Target, a glycoside hydrolase family 19 protein from Gammaproteobacteria (possibly one domain of it): MPEKNKKTQVMTESGALTWEAMKSRLETASAKRPENIHIPIQKMCAKYLITTPLRIAHLWGQLAAETGRLELMVEGGADSYFDKYEPDTPQGDRLGNTTSGDGKRFKGRGLIQVTGRPNYTNYGTYRGRSFLTDETSAHLLTEAYNTCDASGWYWASKQRISLLLISQ
Starting binder, an 80-residue minibinder: MYVEIFLLAYEKISEEEKKQLFLLLFIPNSEKYGFKSLEEYIEFLEKNAPKTEKMKKFIKELKENADIVKERYKEWKKSQ

This is the structural model for those sequences.
């Protein structure tokens, strides 16, 4: 029997983290940020079917490892720090950066720290808009909706969770 | 803060789901940080994770399940 409101929520009714409990934690975290982020997080979880306790634990465990405390939406450092991500460097080549300036332009952004020209390109293709044109365009990944949606997108596209979650 | 959300969800999953979760976390963290073994991941957590009772319990349960997580990791790698 489908439970309409609970099918769109982050949690099930069988003792999983309830939507209200998750909302409370997100509101507390959101209070430390310039933008209210709890609604975009709710939308991302619903969109990418992060609605069971196992998927919630997986996502949030990974986010905690990537950002520590969700206080960094943009990878920190002086511009020269990102020279290590330029084309023809070990990290820049691994990231797939190809054009001078890519290191700074495609530094880590968002909850899951999307980094590198291919990831920005692929997310843009998915969204039907560009995050590539200039640093202002790339910086759009820090806006509340984009930062959450790109994180869910990357998590879903890279983790192959359905291969490991038998009771899906 | 998000560690707290993680731990709330962790407390609601079954013992079999916990074994799956340990692997699901180890794989991406091994790739990101270059851990050569599950033990290196556990040491990383012991050094860097919050020293709360709930986090200590998570680490303890990961250690109690280390053999099966390592076995499943080997199987996962073969399937890749």
């Amino acid at each position: 029997m489908p439970e309409k409101n609970k099918k769109t929520q982050v949690m099930t009714e069988s003792g999983a983290l309830t939507w209200e409990a998750m909302k409370s934690r997100l509101e507390t975290a959101s209070a430390k940020r310039p933008e209210n982020i709890h609604i975009p997080i709710q939308k991302m979880c619903a969109k990418y079917l992060i609605t069971t306790p196992l998927r919630i634990a997986h996502l949030w465990g990974q986010l905690a490892a990537e950002t520590g405390r969700l206080e960094l939406m943009v990878e920190g450092g002086a511009d020269s720090y990102f020279d290590k991500y330029e084309p023809d460097t070990p990290q820049g080549d691994r990231l797939g950066n190809t054009t001078s300036g890519d290191g700074k332009r495609f530094k880590g952004r968002g909850l899951i720290q999307v980094t590198g020209r291919p990831n920005y390109t692929n997310y843009g293709t998915y969204r039907g808009r560009s995050f590539l044109t200039d640093e202002t365009s790339a910086h759009l990944l820090t806006e509340a909706y984009n930062t959450c949606d790109a994180s869910g997108w990357y998590w879903a596209s890279k983790q192959r969770i359905s291969l490991l979650l038998i009771s899906q | 803060m998000y560690v707290e959300i993680f731990l709330l969800a962790y407390e609601k999953i079954s013992e079999e789901e916990k074994k799956q979760l340990f692997l699901l976390l180890f794989i991406p963290n091994s790739e990101k940080y270059g851990f050569k073994s599950l033990e290196e991941y556990i040491e990383f957590l012991e050094k860097n994770a919050p020293k709360t009772e709930k986090m200590k319990k998570f680490i303890k349960e990961l250690k109690e399940n280390a053999d099966i997580v390592k076995e499943r990791y080997k199987e996962w790698k073969k399937s890749q």

Glycoside hydrolase family 19 is best known for its chitinases. The structures and the outcomes on this page were computed, by modelling each interface and scoring it; nothing was measured.

The site is mostly a greasy groove between target helices. Met22, Leu26, Pro53, Leu54, Ala57, Trp60 and Leu165 supply most of the nonpolar surface, while Thr18, Arg25, His58 and Glu66 offer polar or charged partners. The binder's first two helices cover it. In the starting model, Tyr2, Ile5 and Phe6 on helix 1 met Trp60 and its neighbours, Ile13 in the following loop met Pro53 and Leu54, and Leu21, Leu24 and Leu25 on helix 2 lay along Leu54, His58 and Gly61. Binder Lys32 formed a salt bridge with target Glu66.

Each trial was compared with the template, the best design so far.

## Trial 1: K12Q

This swap near the end of helix 1 was predicted to be tolerated, with affinity about level, and the template stayed as it was. Lys12 had rested against target Pro53. Gln12 kept that contact and added Thr18. The lysine's charge had no acidic partner here, which may be why losing it cost nothing.

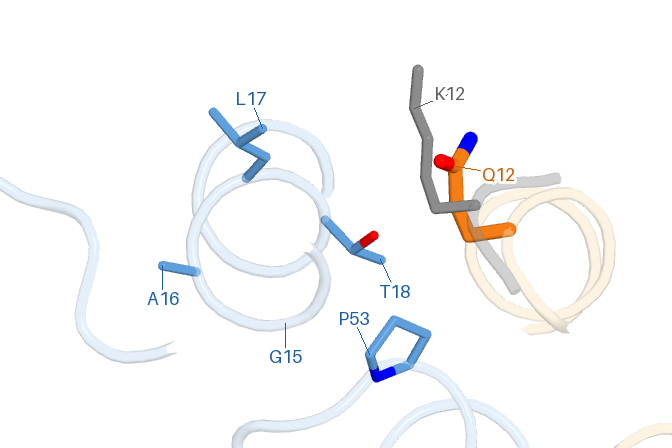
K12Q, with the old side chain in gray, the new one in orange and target residues, including Thr18 and Pro53, in blue. These views use one predicted model apiece and draw its polar contacts as dashes; the discussion ignores those that don't recur across predictions.

## Trial 2: E17M/L24S

This pair on helix 2 was predicted to be highly damaging, and the template was kept. Glu17 had touched target Leu54. Leu24 had packed against His58 and Leu165, while its backbone hydrogen-bonded to His58. The variant gave no reliable pose, so its new contacts can't be read. Small, polar serine probably suits the greasy place of Leu24 poorly, but the two swaps were not separated.

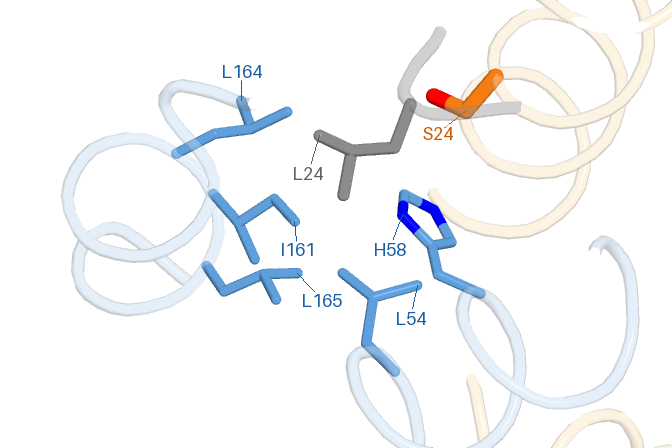
L24S beside target residues Leu54, His58 and Leu165.

## Trial 3: N29Y

Predicted affinity hardly moved with this helix 2 swap, and the template did not change. Asn29 had only grazed target Ala65. Tyr29 packed against it, and its side chain hydrogen-bonded to the Ala65 backbone. Tyr33 had made that same kind of bond in the template and now lost it, so the result looks like an exchange of one bond for another. Trp76 also gained Ile161.

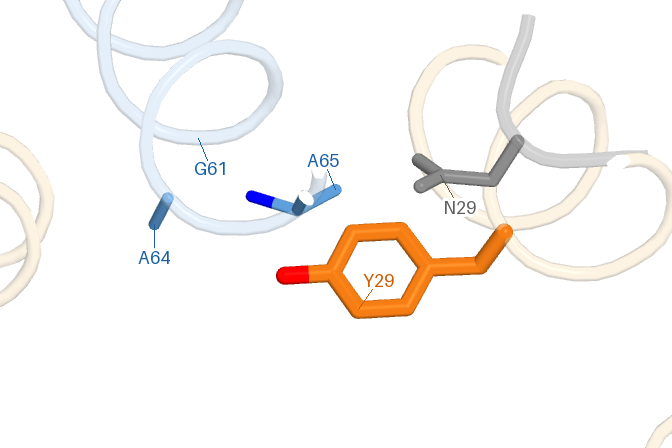
N29Y beside target residues Gly61, Ala64 and Ala65.

## Trial 4: I13L

Predicted affinity increased with this single swap in the loop after helix 1, and I13L was carried into the template. Ile13 had packed on target Pro53 and Leu54; Leu13 kept both and reached Ala57. Nearby, Leu8 and Ala9 gained Met22, Ala9 gave up Ile56, and Lys12 moved from Pro53 to Thr18. Both side chains are equally greasy, so the likely difference is shape: leucine seems to fill this patch better.

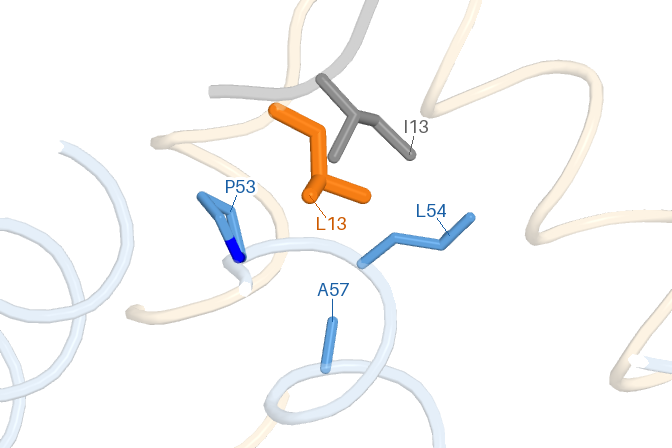
I13L beside target residues Pro53, Leu54 and Ala57.

## Trial 5: F6Q/K12Q/Q20L

Together these three swaps were predicted to be severely damaging, and none was kept. Phe6 on helix 1 had packed on target Ala57, Trp60 and Gly61, Lys12 on Thr18 and Ala21, and Gln20 on helix 2 on Leu54. No pose of the variant could be trusted. F6Q is the natural suspect, since it puts a polar amide where an aromatic ring had faced Trp60, but the trial does not isolate it.

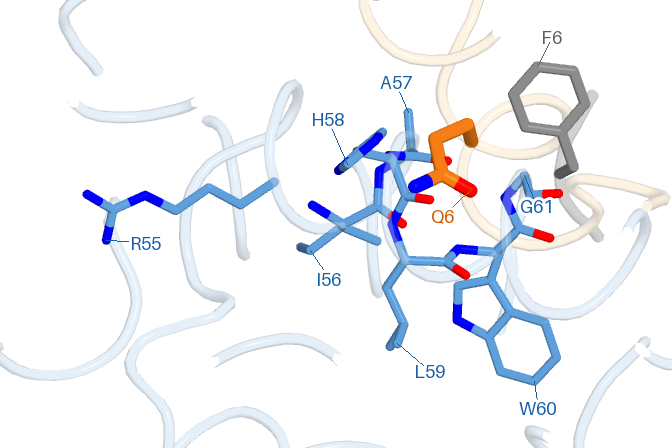
F6Q, with the variant laid onto the template's pose, near target residues Ala57, Trp60 and Gly61.

## Trial 6: E4D/L7F/P28S

As a set, these swaps were predicted to be advantageous, and all three joined the template. On helix 1, Glu4 had a salt bridge with target Arg25; Asp4 still packed there but without the bridge. Position 7 had no steady target contact before or after. On helix 2, Pro28 had packed on Gln62, and Ser28 kept that contact while its side chain hydrogen-bonded to His58. That new polar bond may have helped, though the credit is shared. Elsewhere, Met1 gained Leu26, Ala9 exchanged Met22 for Pro53 and Ile56, Ile5 lost Arg25, and Leu13 lost Ala57.

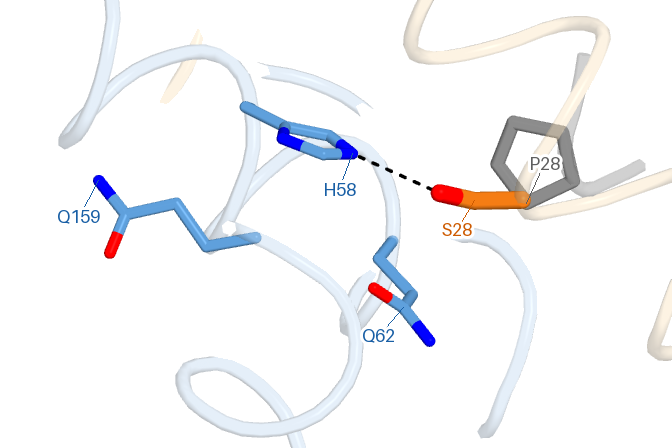
P28S beside target residues His58 and Gln62.

## Trial 7: D4E

Returning position 4 to glutamate was predicted to be neutral, so the template kept Asp4. Asp4 had packed on target Arg25; Glu4 did too and restored the salt bridge. Ile5 regained Arg25, while Trp76 lost Leu165. Either acid puts a negative charge near the arginine, which may be what matters here. The gain in the previous trial therefore hardly depended on E4D.

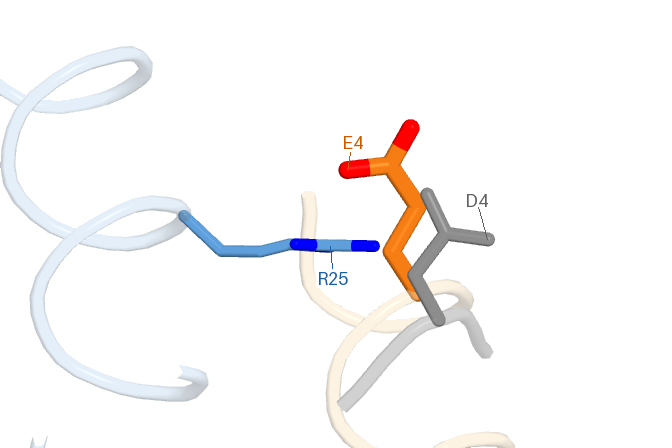
D4E beside target residue Arg25.

## Trial 8: Y2M/L13V

Predicted affinity decreased with this pair, and the template stood. Tyr2, at the start of helix 1, had packed on target Trp60, Leu63, Thr67, Leu70 and Leu111. Met2 held Trp60, Leu63 and Leu70, and took up Ala64 and Arg69 in place of the others. Val13 kept Pro53 but lost Leu54, and Ala9 lost Pro53. Valine is smaller than leucine and may underfill the patch, but the share of each swap is unknown.

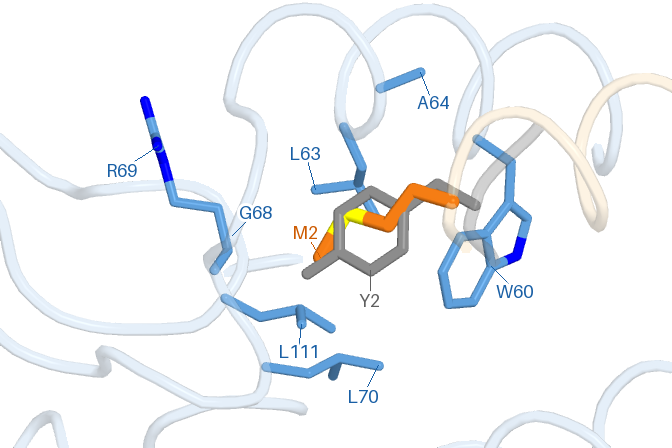
Y2M beside target residues Trp60, Leu63, Arg69 and Leu70.

## Trial 9: I5F/E31L/Y33W

This trio was predicted to be damaging, and the template was left alone. Phe5 on helix 1 kept target Met22, Leu26 and Trp60 and added Arg25. On helix 2, Glu31 had come only loosely near Lys158, and Leu31 had no steady contact. Position 33 shifted from grazing Glu66 as tyrosine to grazing Ala65 as tryptophan. Met1 lost Leu26. These small changes do not clearly explain the drop.

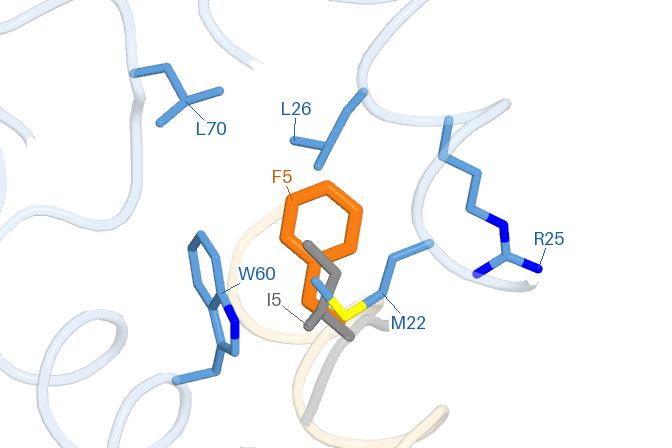
I5F beside target residues Met22, Arg25, Leu26 and Trp60.

## Trial 10: D4K/R72A

Predicted affinity fell with this pair, and neither swap was kept. Asp4 had packed on target Arg25, whereas Lys4 scarcely met it. Position 72, on helix 4, had no steady target contact either way. Two positive charges repel, so D4K is the likelier cause, though it was not tried alone.

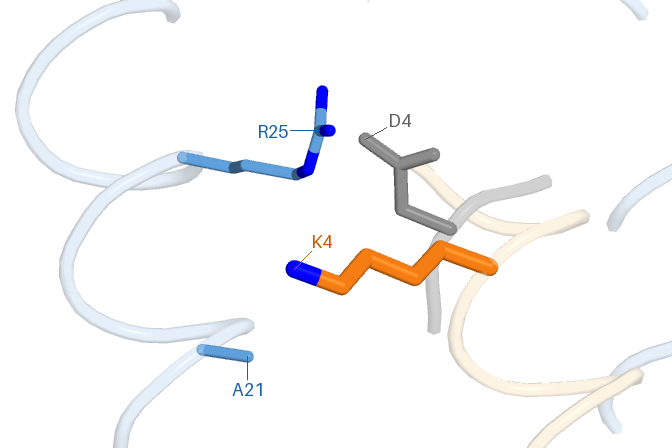
D4K beside target residues Ala21 and Arg25.

## Trial 11: K12S/L13F/E75Q

The combination was predicted to be strongly damaging, and the template remained. Lys12 had packed on target Pro53, and Leu13 on Pro53 and Leu54; Glu75, on helix 4, had no steady contact. The variant's pose was too uncertain to read. The bulkier ring of Phe13 may not fit where leucine did, but three swaps were made at once.

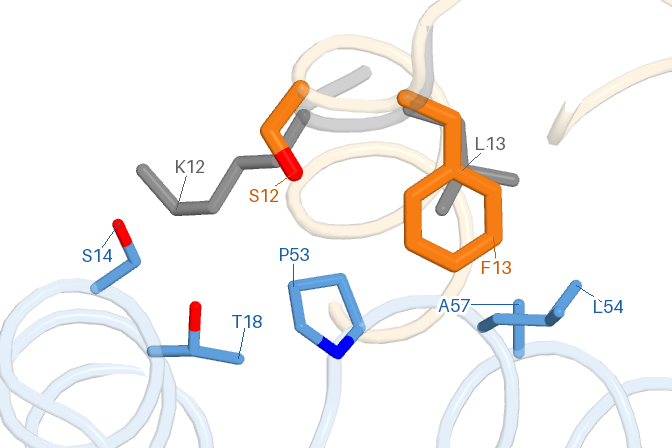
L13F and K12S, with the variant laid onto the template's pose, near target residues Thr18, Pro53 and Leu54.

## Trial 12: L8Y/L25T

This pair was predicted to be tolerated, with no real change in affinity, and the template stayed put. Leu8 on helix 1 had packed on target Ala21 and Met22. Tyr8 kept both, added Leu17 and Arg25, and hydrogen-bonded to Thr18 through both that residue's backbone and its side chain. On helix 2, Leu25 had packed on His58 and Gly61, while Thr25 only brushed His58. Gains at 8 may have offset losses at 25. Ile5 also gained Arg25, the Leu24 backbone bonded to His58, and Met1 lost Leu26.

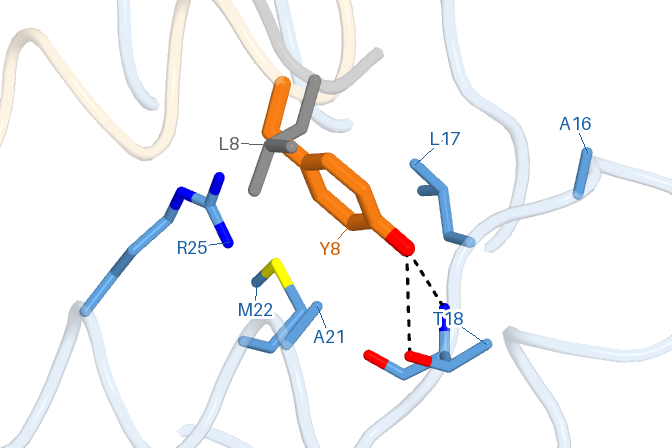
L8Y beside target residues Leu17, Thr18, Met22 and Arg25.

## Trial 13: Y2K/Y10L/L13E

A large loss of affinity was predicted for this trio, and the template was unchanged. Tyr2 had packed on target Trp60, Leu63, Thr67, Leu70 and Leu111, and Leu13 on Pro53 and Leu54; Tyr10 had only grazed Ala57. No dependable pose emerged. Two of the swaps put charges against nonpolar surface, which probably hurt, though neither was tested by itself.

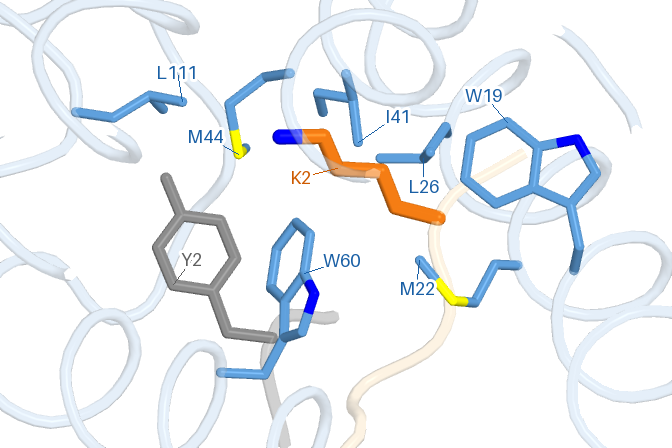
Y2K, with the variant laid onto the template's pose, near target residues Met22, Leu26, Trp60 and Leu111.

## Trial 14: I5T/Q20M/Y33W

These swaps together were predicted to be damaging, so the template held. Ile5 had packed on target Met22, Leu26 and Trp60; Thr5 kept only Trp60. Met20 retained the Leu54 contact of Gln20, and Trp33 grazed Ala65, Glu66 and Arg69. The whole pose shifted, with Leu8 losing Ala21 and Trp76 losing Leu165. The smaller, more polar threonine is a plausible cause, but not a proven one.

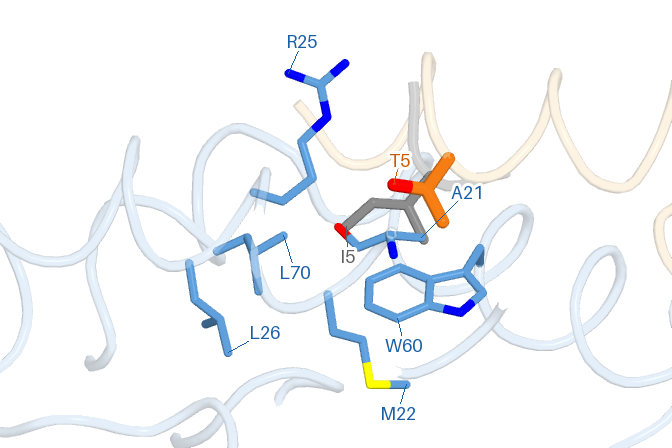
I5T beside target residues Met22, Leu26 and Trp60.

## Trial 15: L13P

Alone, this loop swap was predicted to be extremely damaging, and the template kept Leu13. Leucine had packed on target Pro53 and Leu54; with proline no pose was reliable. Proline is also nonpolar, so the trouble may lie in its rigid ring, which restricts the backbone.

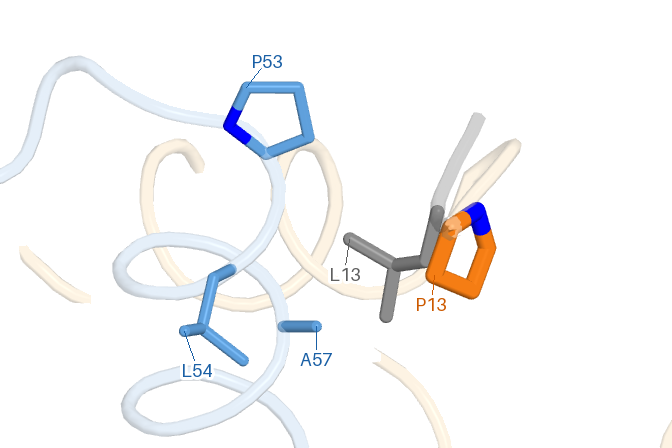
L13P, with the variant laid onto the template's pose, near target residues Pro53, Leu54 and Ala57.

## Trial 16: F6Y/K12E/Y33F

Predicted affinity decreased with this set, and nothing was carried forward. Phe6 had packed on target Ala57 and Gly61; Tyr6 kept them and added Trp60. Phe33 packed on Glu66, which Tyr33 had merely grazed. Leu24 gained Leu54 and Leu165, and Ser28 bonded to Gln62. Only position 12 clearly lost out, as Glu12 gave up the Pro53 contact of Lys12. The contacts alone do not explain the result.

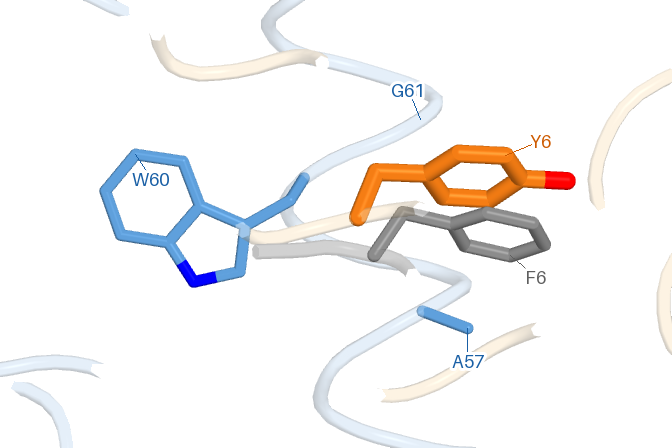
F6Y beside target residues Ala57, Trp60 and Gly61.

## Trial 17: K12Q/Y33K

The pair was predicted to be advantageous, and both swaps entered the template. Lys12 had packed on target Pro53; Gln12 did the same and hydrogen-bonded to Ser14 and Thr18. Tyr33 had only grazed Glu66, while Lys33 formed a salt bridge with it. Opposite charges attract, so Y33K may have contributed much of the gain, but it was not isolated. Leu25 also gained Gln62, Ala49 gained Ala65, the Glu31 backbone bonded to Arg94, and Met1 lost Leu26.

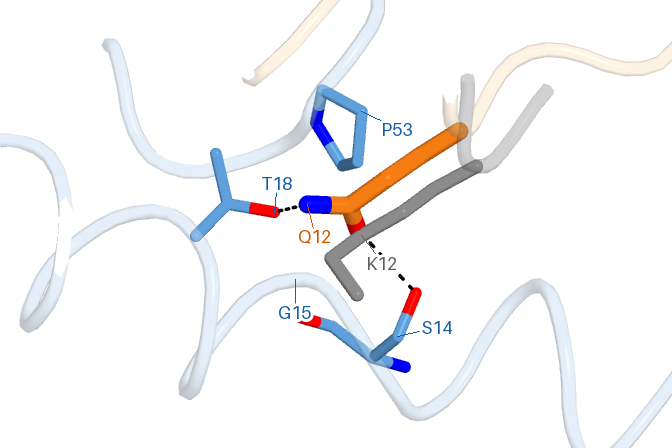
K12Q beside target residues Ser14, Thr18 and Pro53.

## Trial 18: S30T/T52I/K56E

This trio was predicted to be neutral, and the template was not altered. Ser30, Thr52 and Lys56 had no steady target contact. Afterwards Thr30 only skimmed Arg94, and Ile52 and Glu56 still met nothing. Swaps so far from the interface would be expected to matter little.

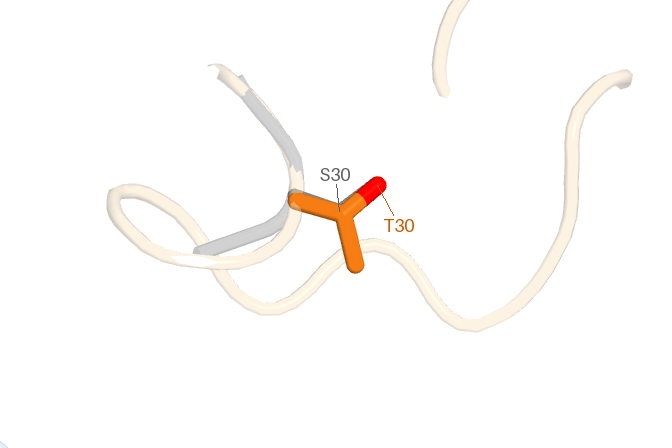
S30T on helix 2, with no target residue close enough to be drawn.

## Final design

The best design was the template from trial 17, carrying E4D/L7F/K12Q/I13L/P28S/Y33K. Its predicted affinity is far above that of the start, and its interface was modelled with confidence.

Final binder: MYVDIFFLAYEQLSEEEKKQLFLLLFISNSEKKGFKSLEEYIEFLEKNAPKTEKMKKFIKELKENADIVKERYKEWKKSQ

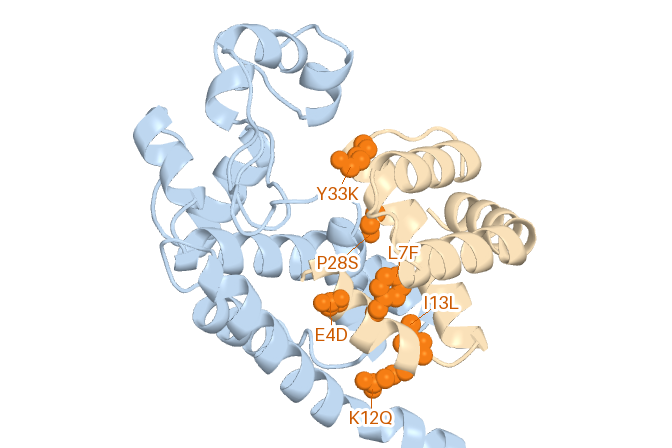
The whole final complex, with the target in pale blue, the binder in pale orange and the side chains that differ from the start as orange spheres.

## What this target wants from a binder

The predictions favor a nonpolar core flanked by a few well-matched polar contacts. Position 13 gives the clearest lesson: leucine beat isoleucine against Pro53 and Leu54, and proline alone was ruinous. Valine, phenylalanine and glutamate there all appeared in losing sets.

Positions 2, 5, 6 and 24 carry much of the rest. Tyrosine, isoleucine, phenylalanine and leucine, respectively, remain the favored choices around Trp60, Met22, Ala57 and His58. No replacement there improved the prediction, although all were tried alongside other swaps. Polar or charged side chains look especially risky.

At the edges, charge should match. Position 4 favors an acid near Arg25, with aspartate and glutamate about equal, and lysine there fell in a losing pair. Position 33 favors lysine facing Glu66; tryptophan and phenylalanine appeared only in losing sets. Glutamine at 12 can bond with Ser14 and Thr18, but alone on the starting design it was merely neutral. Serine at 28 can bond with His58, though its benefit was never separated from that of L7F.

Predictions advise against proline at 13, polar groups in the greasy core and a positive charge beside Arg25. Positions that don't touch the target, such as 52 and 56, offer little to gain.